Researcher: The nanobody covers a patch of helix, strand and loop on the hydrogenase maturation factor HypA from a Planctomycetota bacterium, along with the target's C-terminal end.

Target: MHEFSICRALVDAIVAEMKRVEAPRPFRLVEARVVVGSMRRIVPDILQTAYKIMTKDTPAAGSSLRIIKAPTIVKCGKCGWTGEIEDVFFRCRNCGDTAVELTGGMELYLDNLKIESDEQS

Starting nanobody: DVQLQASGGGSVQAGGSLRLSCVASQNISSFSWIGWYRQVPGSQRERVALIQFDLPYYAGSVEGRFTISRDNAKNSIYLQMNNLKPEDSAVYYCRARGSGYYWGQGTQVTVSS

The predicted pose of the binder on its target:
């Protein structure tokens, strides 16, 4: 996983979404909430560092990043069980079979922006 | 560090025009917003006009008379001030929001009756 490449995509999405915000101006970005799947194997501290670096000269500068981890979800090809598994054990928790299909855990998206009026001196 | 350099102030008669300029030391599209404030002695600085994401905002007292614009290639914003009134006399400051808040040096505008 390349945290800096992922962060570039997130920062671009955040700035694009800020341009669409319909709020009284001027406003500032306080927090961006992102959902990252567990199978992305992101190191949160590295992503946080990349965020500070990559937002410095953008409209998102000074904002915080809130990372929400999404679990690994599979569907069993043998018995049809669907559920959460541990990232390193790709087998059905119902029947033990290894023919499982990943249906969750690869998420990477911007979930929410928290903004405020920017009237401070 | 971000530098904002305002210029173009001066003295004019009521009804006249002036154009202020502010040059930034970095790409102005990197700011969350950039604009103009003014201060009359003894008062707080007040917002005059700003641009955020290509949308201008004006104080009610200047709307229709002042126009803010920007030139990204020159890292500059401008304030075209028409039909000036004595009440517009103030020190005008360029201000931007980036990683923090930045102020430029002031430029004096004096409008005589």
């Amino acid at each position: 996983m390349h945290e800096f490449s992922i962060c570039r995509a997130l920062v671009d999405a955040i700035v694009a979404e800020m341009k669409r915000v319909e709020a009284p101006r001027p406003f500032r970005l306080v927090e961006a909430r992102v959902v990252v799947g567990s199978m992305r194997r992101i190191v949160p501290d590295i992503l946080q560092t990349a965020y500070k670096i990559m937002t410095k000269d953008t409209p998102a500068a000074g904002s915080s990043l809130r990372i929400i981890k999404a679990p690994t979800i599979v569907k069993c090809g043998k018995c049809g069980w669907t559920g959460e598994i541990e990232d390193v054990f790709f087998r059905c928790r119902n029947c033990g079979d290894t023919a499982v299909e990943l249906t969750g855990g690869m998420e990477l998206y911007l979930d929410n922006l928290k903004i405020e009026s920017d009237e401070q001196s | 560090d971000v530098q904002l350099q305002a210029s173009g102030g001066g003295s004019v008669q009521a009804g006249g025009s002036l154009r202020l300029s502010c040059v930034a030391s970095q790409n102005i599209s990197s700011f969350s917003w950039i604009g103009w404030y003014r201060q009359v002695p003894g008062s707080q600085r007040e917002r005059v006009a700003l641009i955020q994401f290509d949308l201008p905002y004006y104080a009610g007292s200047v709307e229709g008379r002042f126009t803010i614009s920007r030139d990204n290639a020159k890292n500059s914003i401008y304030l075209q001030m028409n039909n000036l009134k004595p009440e517009d006399s103030a020190v005008y400051y360029c201000r931007a929001r980036g990683s923090g808040y930045y102020w430029g040096q002031g430029t004096q505008v004096t409008v005589s009756s």

Both are numbered sequentially, without an antibody numbering scheme. What does the starting interface look like?

Modeller: All structures and outcomes here are computed, with no experimental check. In CDR2, the binder's Phe53 lies against the target's Met18, Lys19, Phe27 and Pro59, while Leu50 and Gln52 meet Pro26. The binder's Trp33 and Arg97 engage the target's Asp118. Each design is compared with the baseline, the best so far.

Researcher: What does Tyr101Asn do, in CDR3?

Modeller: Predicted affinity increases, making this the baseline. Tyrosine hydrogen-bonds to the target's Asp118 and rests against Gln120, whereas asparagine only grazes Ser121. The reduced contact doesn't explain the gain.

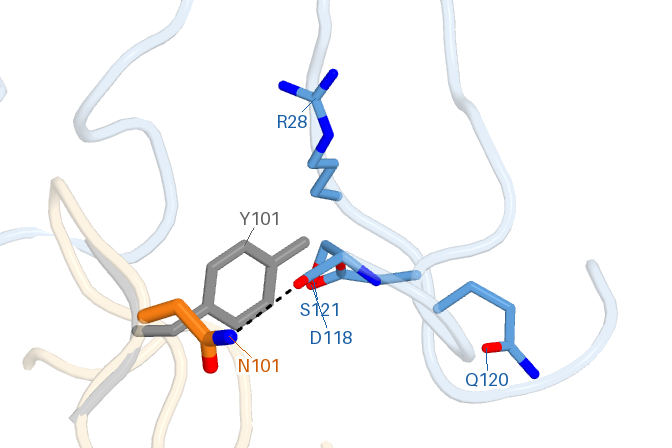
Tyr101Asn near the target's Asp118, Gln120 and Ser121, with the old side chain gray, the new one orange and target residues blue. These views use one predicted model apiece and draw its polar contacts as dashes; only those that persist from model to model count as bonds in the text.

Researcher: And Ser32Asp in CDR1, with Phe53Trp?

Modeller: Computed binding goes down sharply, and the binder has no reliable placement. Ser32's hydrogen bond to the target's Phe27 backbone and Phe53's fit are both at stake. Added charge or bulk could be responsible.

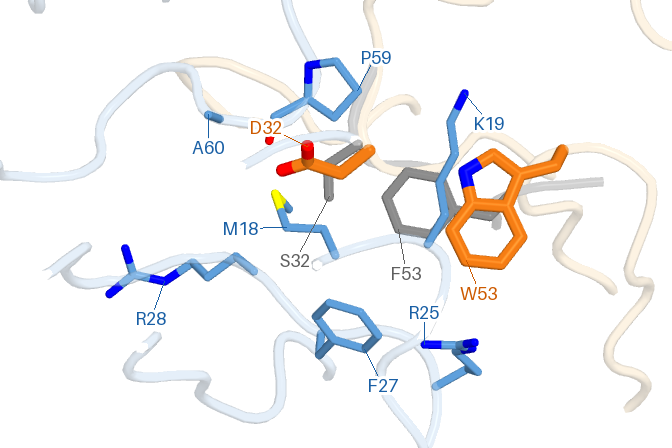
Ser32Asp and Phe53Trp laid onto the earlier pose, near the target's Met18, Phe27 and Pro59.

Researcher: What about Ser32Arg with Phe53Tyr?

Modeller: The pair is predicted to be severely damaging, again without a dependable pose. A long, charged side chain and an extra hydroxyl arrive together, so neither can be singled out.

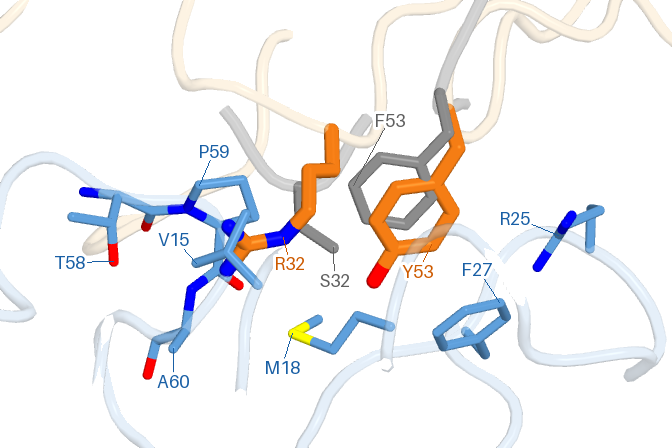
Ser32Arg and Phe53Tyr laid onto the earlier pose, near the target's Met18, Phe27 and Pro59.

Researcher: How does Ser30Asp fare, in CDR1?

Modeller: It is predicted to be tolerated, with essentially no change, so the baseline stays. Both residues lie against the target's Asp57. Aspartate puts like charges close together, perhaps softened by surrounding water.

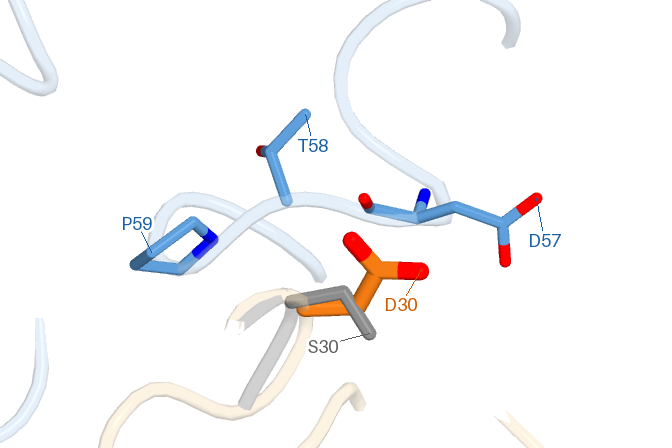
Ser30Asp beside the target's Asp57, Thr58 and Pro59.

Researcher: And Ser32Val?

Modeller: Computed binding goes up, and valine joins the baseline. It trades serine's bond to the target's Phe27 backbone for contact with Arg28 and Pro59, suggesting that a nonpolar group suits this spot. The binder's Ser30 also gains a backbone hydrogen bond with the target's Thr58.

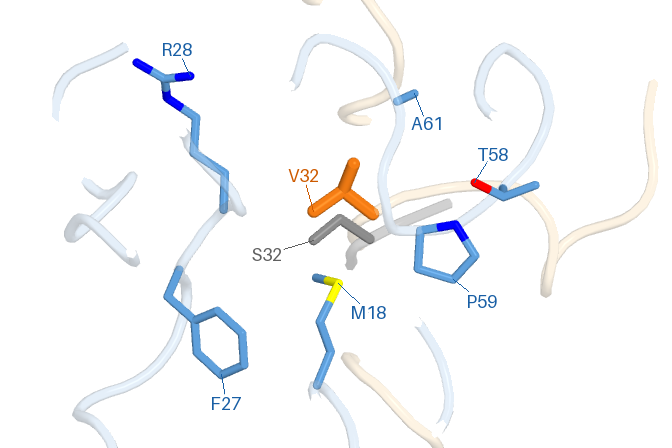
Ser32Val among the target's Phe27, Arg28 and Pro59.

Researcher: What happens with Phe53Tyr plus Ser99Asn, in CDR3?

Modeller: Predicted affinity decreases greatly. Tyrosine keeps phenylalanine's partners, and asparagine settles against the target's Ala61, which serine only skims. However, the Ser30 backbone bond goes, and the binder's Trp33 no longer leans on Asp118. The pair may shift how the binder sits.

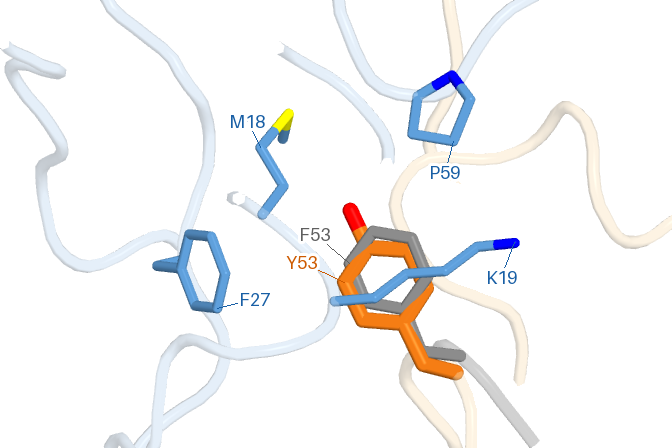
Phe53Tyr with the target's Met18, Lys19, Phe27 and Pro59.

Researcher: What does Gly98Arg do, in CDR3?

Modeller: Computed binding goes down. Glycine just brushes the target's Ala61, while arginine forms a salt bridge with Asp57. Ser30 loses its bond to Thr58, so the new charge pair may come at the neighbouring loop's expense.

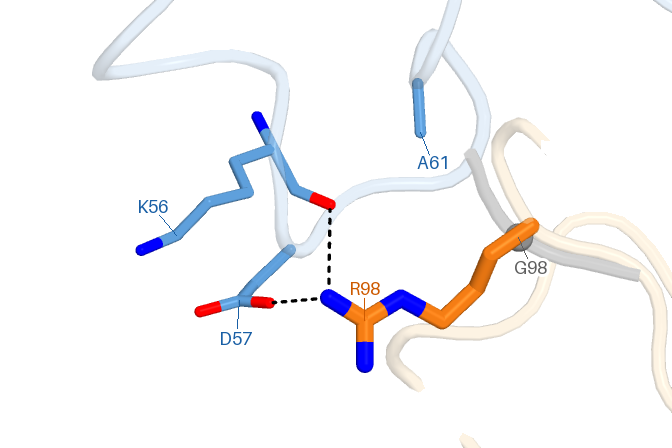
Gly98Arg near the target's Lys56, Asp57 and Ala61.

Researcher: And Phe31Ile, in CDR1?

Modeller: It is predicted to be highly damaging. Either residue scarcely reaches the target's Pro59, so contacts don't explain this. The ring may support the binder's own loop.

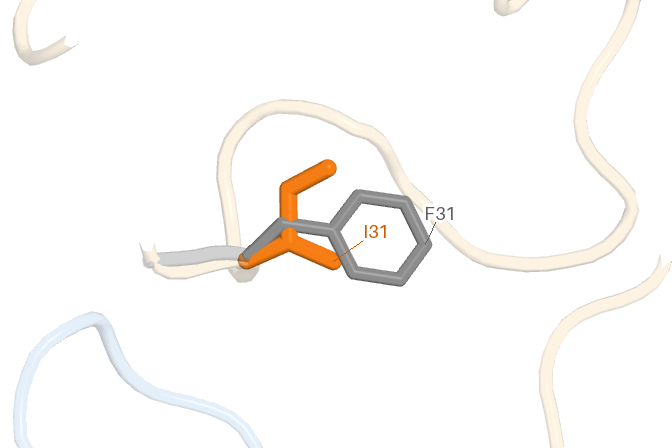
Phe31Ile, with no target residue close enough to draw.

Researcher: How about Phe53Tyr with Asn101Tyr?

Modeller: Predicted affinity decreases steeply. Tyr101 recovers its hydrogen bond to the target's Asp118, but Tyr53 loses Phe27, and the Ser30 backbone bond disappears. Undoing the earlier gain at 101 probably contributes.

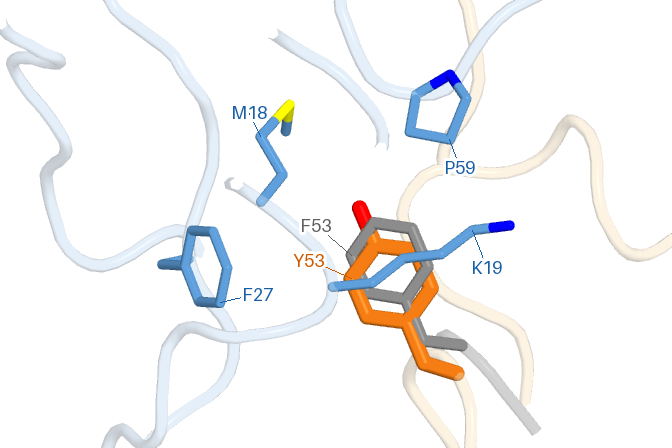
Phe53Tyr beside the target's Met18, Lys19, Phe27 and Pro59.

Researcher: What of Phe31Leu?

Modeller: Computed binding goes down, though less than with isoleucine. The faint contact with the target's Pro59 remains. Neither aliphatic residue replaces the ring, which fits a role in shaping CDR1.

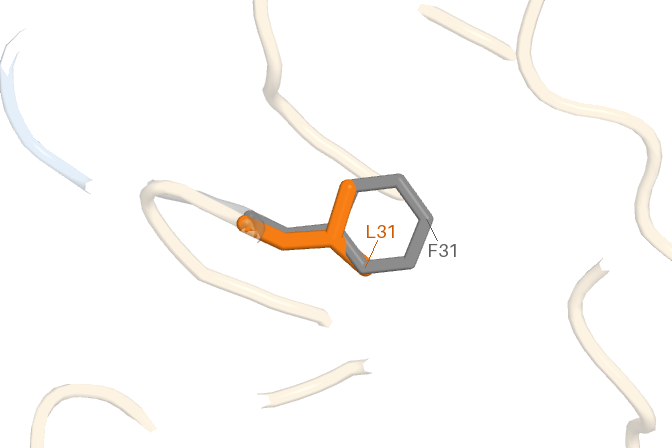
Phe31Leu, with no target residue near enough to show.

Researcher: And Leu55Lys in CDR2, with Ser99Asn?

Modeller: Together they are predicted to be advantageous, and both enter the baseline. Leucine hardly meets the target's Arg25, whereas lysine hydrogen-bonds to the Ala23 backbone, as the binder's Tyr57 now does too. Asn99 rests against the target's Lys56, while Phe53 loses contact with Phe27. Bonding to exposed loop backbone plausibly helps, but the credit can't be divided.

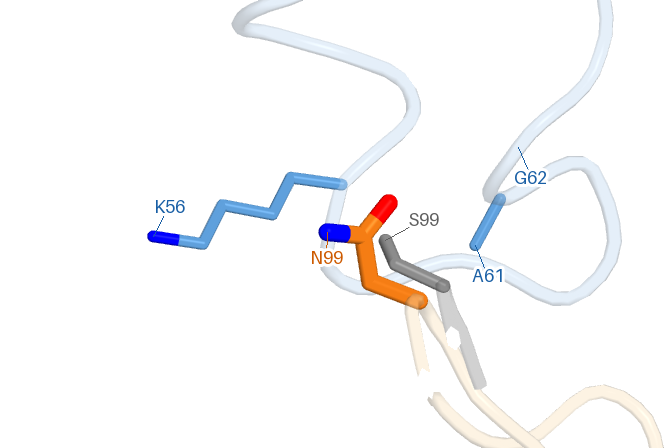
Ser99Asn near the target's Lys56, Ala61 and Gly62.

Researcher: What does Phe31Leu do alongside Gly98Arg?

Modeller: Predicted affinity decreases by a large margin. Leu31 has no lasting target contact, and Arg98 only skims the target's Lys56 and Asp57, with no salt bridge. Ser30 lets go of Asp57 and Thr58. Each mutation is also unfavourable alone on an earlier baseline.

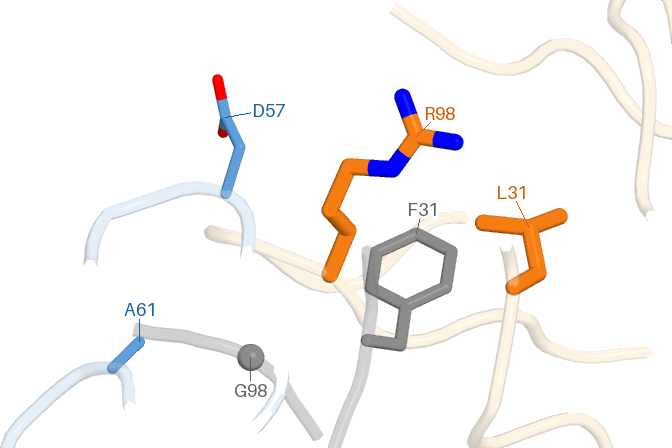
Phe31Leu and Gly98Arg, with the target's Asp57 and Ala61.

Researcher: And Phe53Tyr by itself?

Modeller: Computed binding goes down. The ring still meets the target's Met18, Lys19 and Pro59, but Ser30's bond to Thr58 is lost. The hydroxyl seems poorly suited to this largely nonpolar site, and may contribute to the earlier losses involving Tyr53.

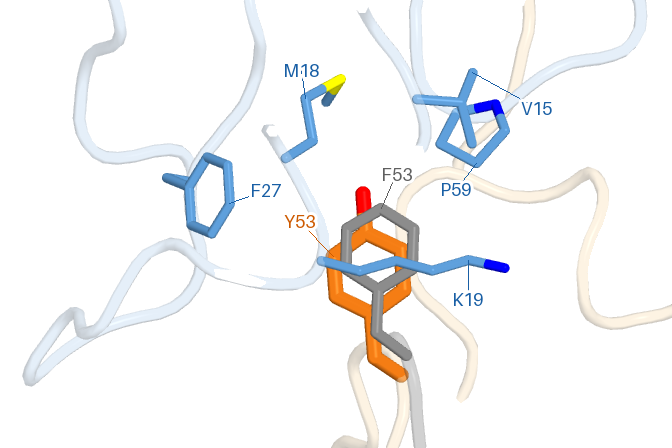
Phe53Tyr among the target's Met18, Lys19, Phe27 and Pro59.

Researcher: How does Phe31Leu with Asn99Gly fare?

Modeller: The combination is predicted to be very damaging. Leu31 drifts from the target's Pro59, and glycine keeps only a glancing contact with Lys56 and Asp57. The binder's Ser30 loses Asp57 and Thr58, and Val32 loses Arg28, suggesting that CDR1 loosens.

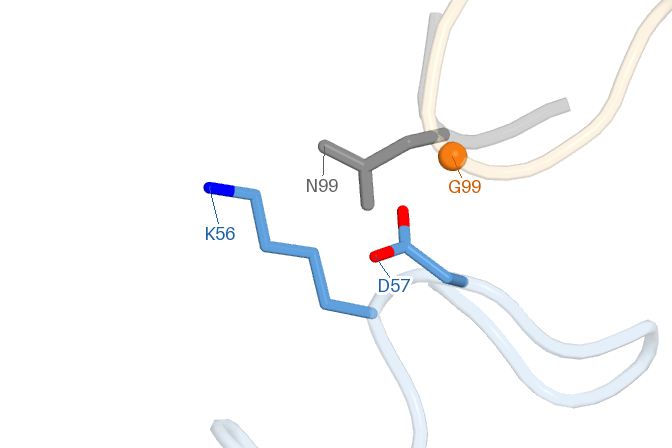
Asn99Gly near the target's Lys56 and Asp57, with the old binder laid onto the new pose.

Researcher: What about Val32Met with Gly98Arg?

Modeller: Predicted affinity increases, and the baseline takes both. Methionine keeps valine's contact with the target's Arg28 but gives up Pro59. Arg98 lies along Asp57, Thr58 and Ala61, forming a salt bridge with Asp57. Ser30's hold there fades, while the binder's Trp33, Arg95 and Arg97 gain contacts with the target's Gln120 or Ser121. Arginine's effect may depend on its neighbours, or methionine may carry the gain, since it never appears alone.

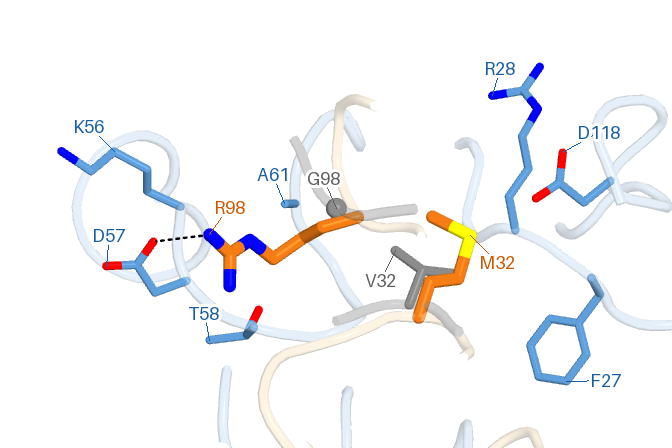
Val32Met and Gly98Arg near the target's Arg28, Asp57, Thr58 and Ala61.

Researcher: And Ser30Gly with Arg97Tyr, in CDR3?

Modeller: Computed binding goes down a long way. Position 30 stays marginal with either residue. Tyr97 lies against the target's Arg28, abandoning arginine's salt bridge with Asp118 and contact with Gln120. The binder's Trp33 and Arg95 lose their hydrogen bonds to those residues too. That disruption is the likelier cause, though glycine may contribute.

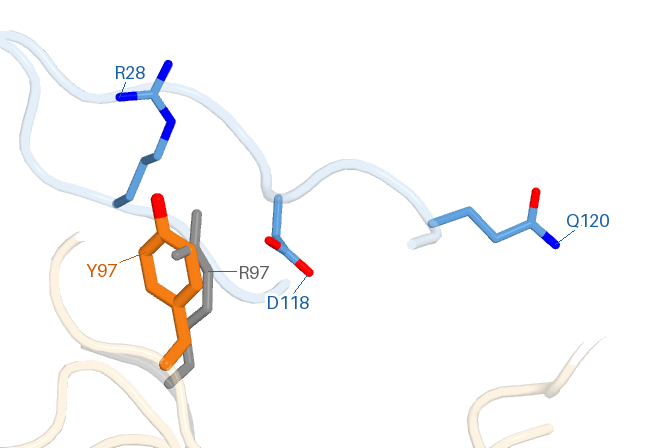
Arg97Tyr near the target's Arg28, Asp118 and Gln120.

Researcher: What does Leu50Gln in CDR2 do with Asn101Asp?

Modeller: Predicted affinity decreases drastically, and no trustworthy pose emerges. In the baseline, Leu50 covers the target's Pro26 and Asn101 hydrogen-bonds to Gln120. A polar group against proline or a negative charge near Asp118 could be the problem.

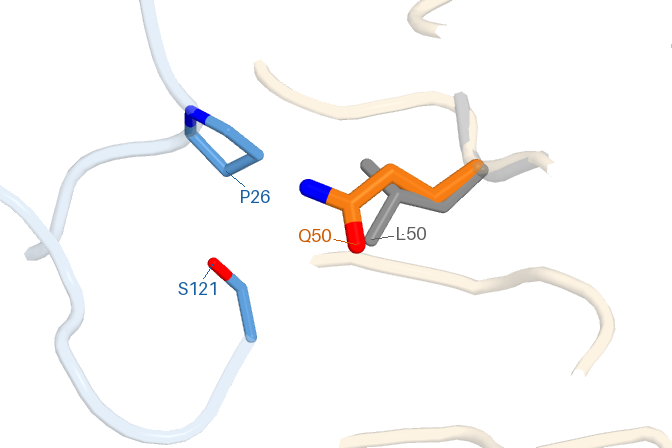
Leu50Gln laid onto the earlier pose, near the target's Pro26 and Ser121.

Researcher: Which design comes out best overall?

Modeller: The one carrying Ser32Met, Leu55Lys, Gly98Arg, Ser99Asn and Tyr101Asn. Its predicted binding is far better than the starting nanobody's, and its interface is modelled with confidence.

Final nanobody: DVQLQASGGGSVQAGGSLRLSCVASQNISSFMWIGWYRQVPGSQRERVALIQFDKPYYAGSVEGRFTISRDNAKNSIYLQMNNLKPEDSAVYYCRARRNGNYWGQGTQVTVSS

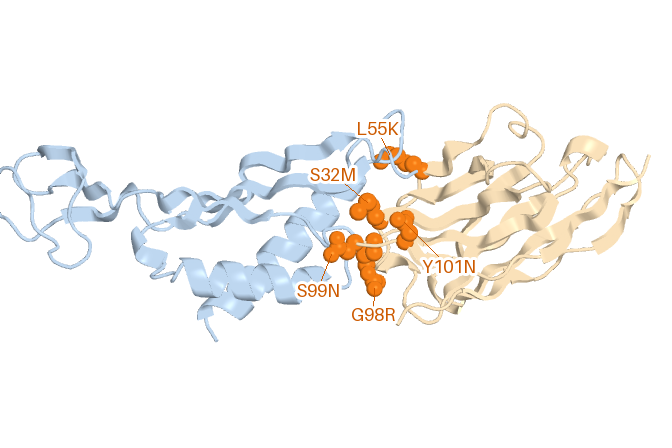
The whole final complex, with the target pale blue, the binder pale orange and side chains that differ from the start as orange spheres.

Researcher: So what does this target want from a binder?

Modeller: The predictions favor a nonpolar centre with polar contacts around it. The binder's Phe53 covers the target's Met18, Lys19 and Pro59, Leu50 and Trp33 meet Pro26, and an uncharged, nonpolar residue at 32 lies against Arg28. The binder's Gln52, Lys55 and Tyr57 hydrogen-bond to the target's backbone at Phe27, Val21 and Ala23, respectively.

At the C-terminal end, they favor keeping Arg97 and Trp33 on the target's Asp118, with Arg95 and the small, neutral Asn101 bonding to Gln120. Arg98 pairs with the target's Asp57, but is favored only in the design that also has Met32, and Asn99 only in the company of Lys55.

They argue against tyrosine at 53 and against isoleucine or leucine in place of Phe31, despite its slight contact. Charge at 32, tryptophan at 53, tyrosine at 97, glutamine at 50, aspartate at 101 and glycine at 30 or 99 also look risky, though the evidence comes only from paired mutations.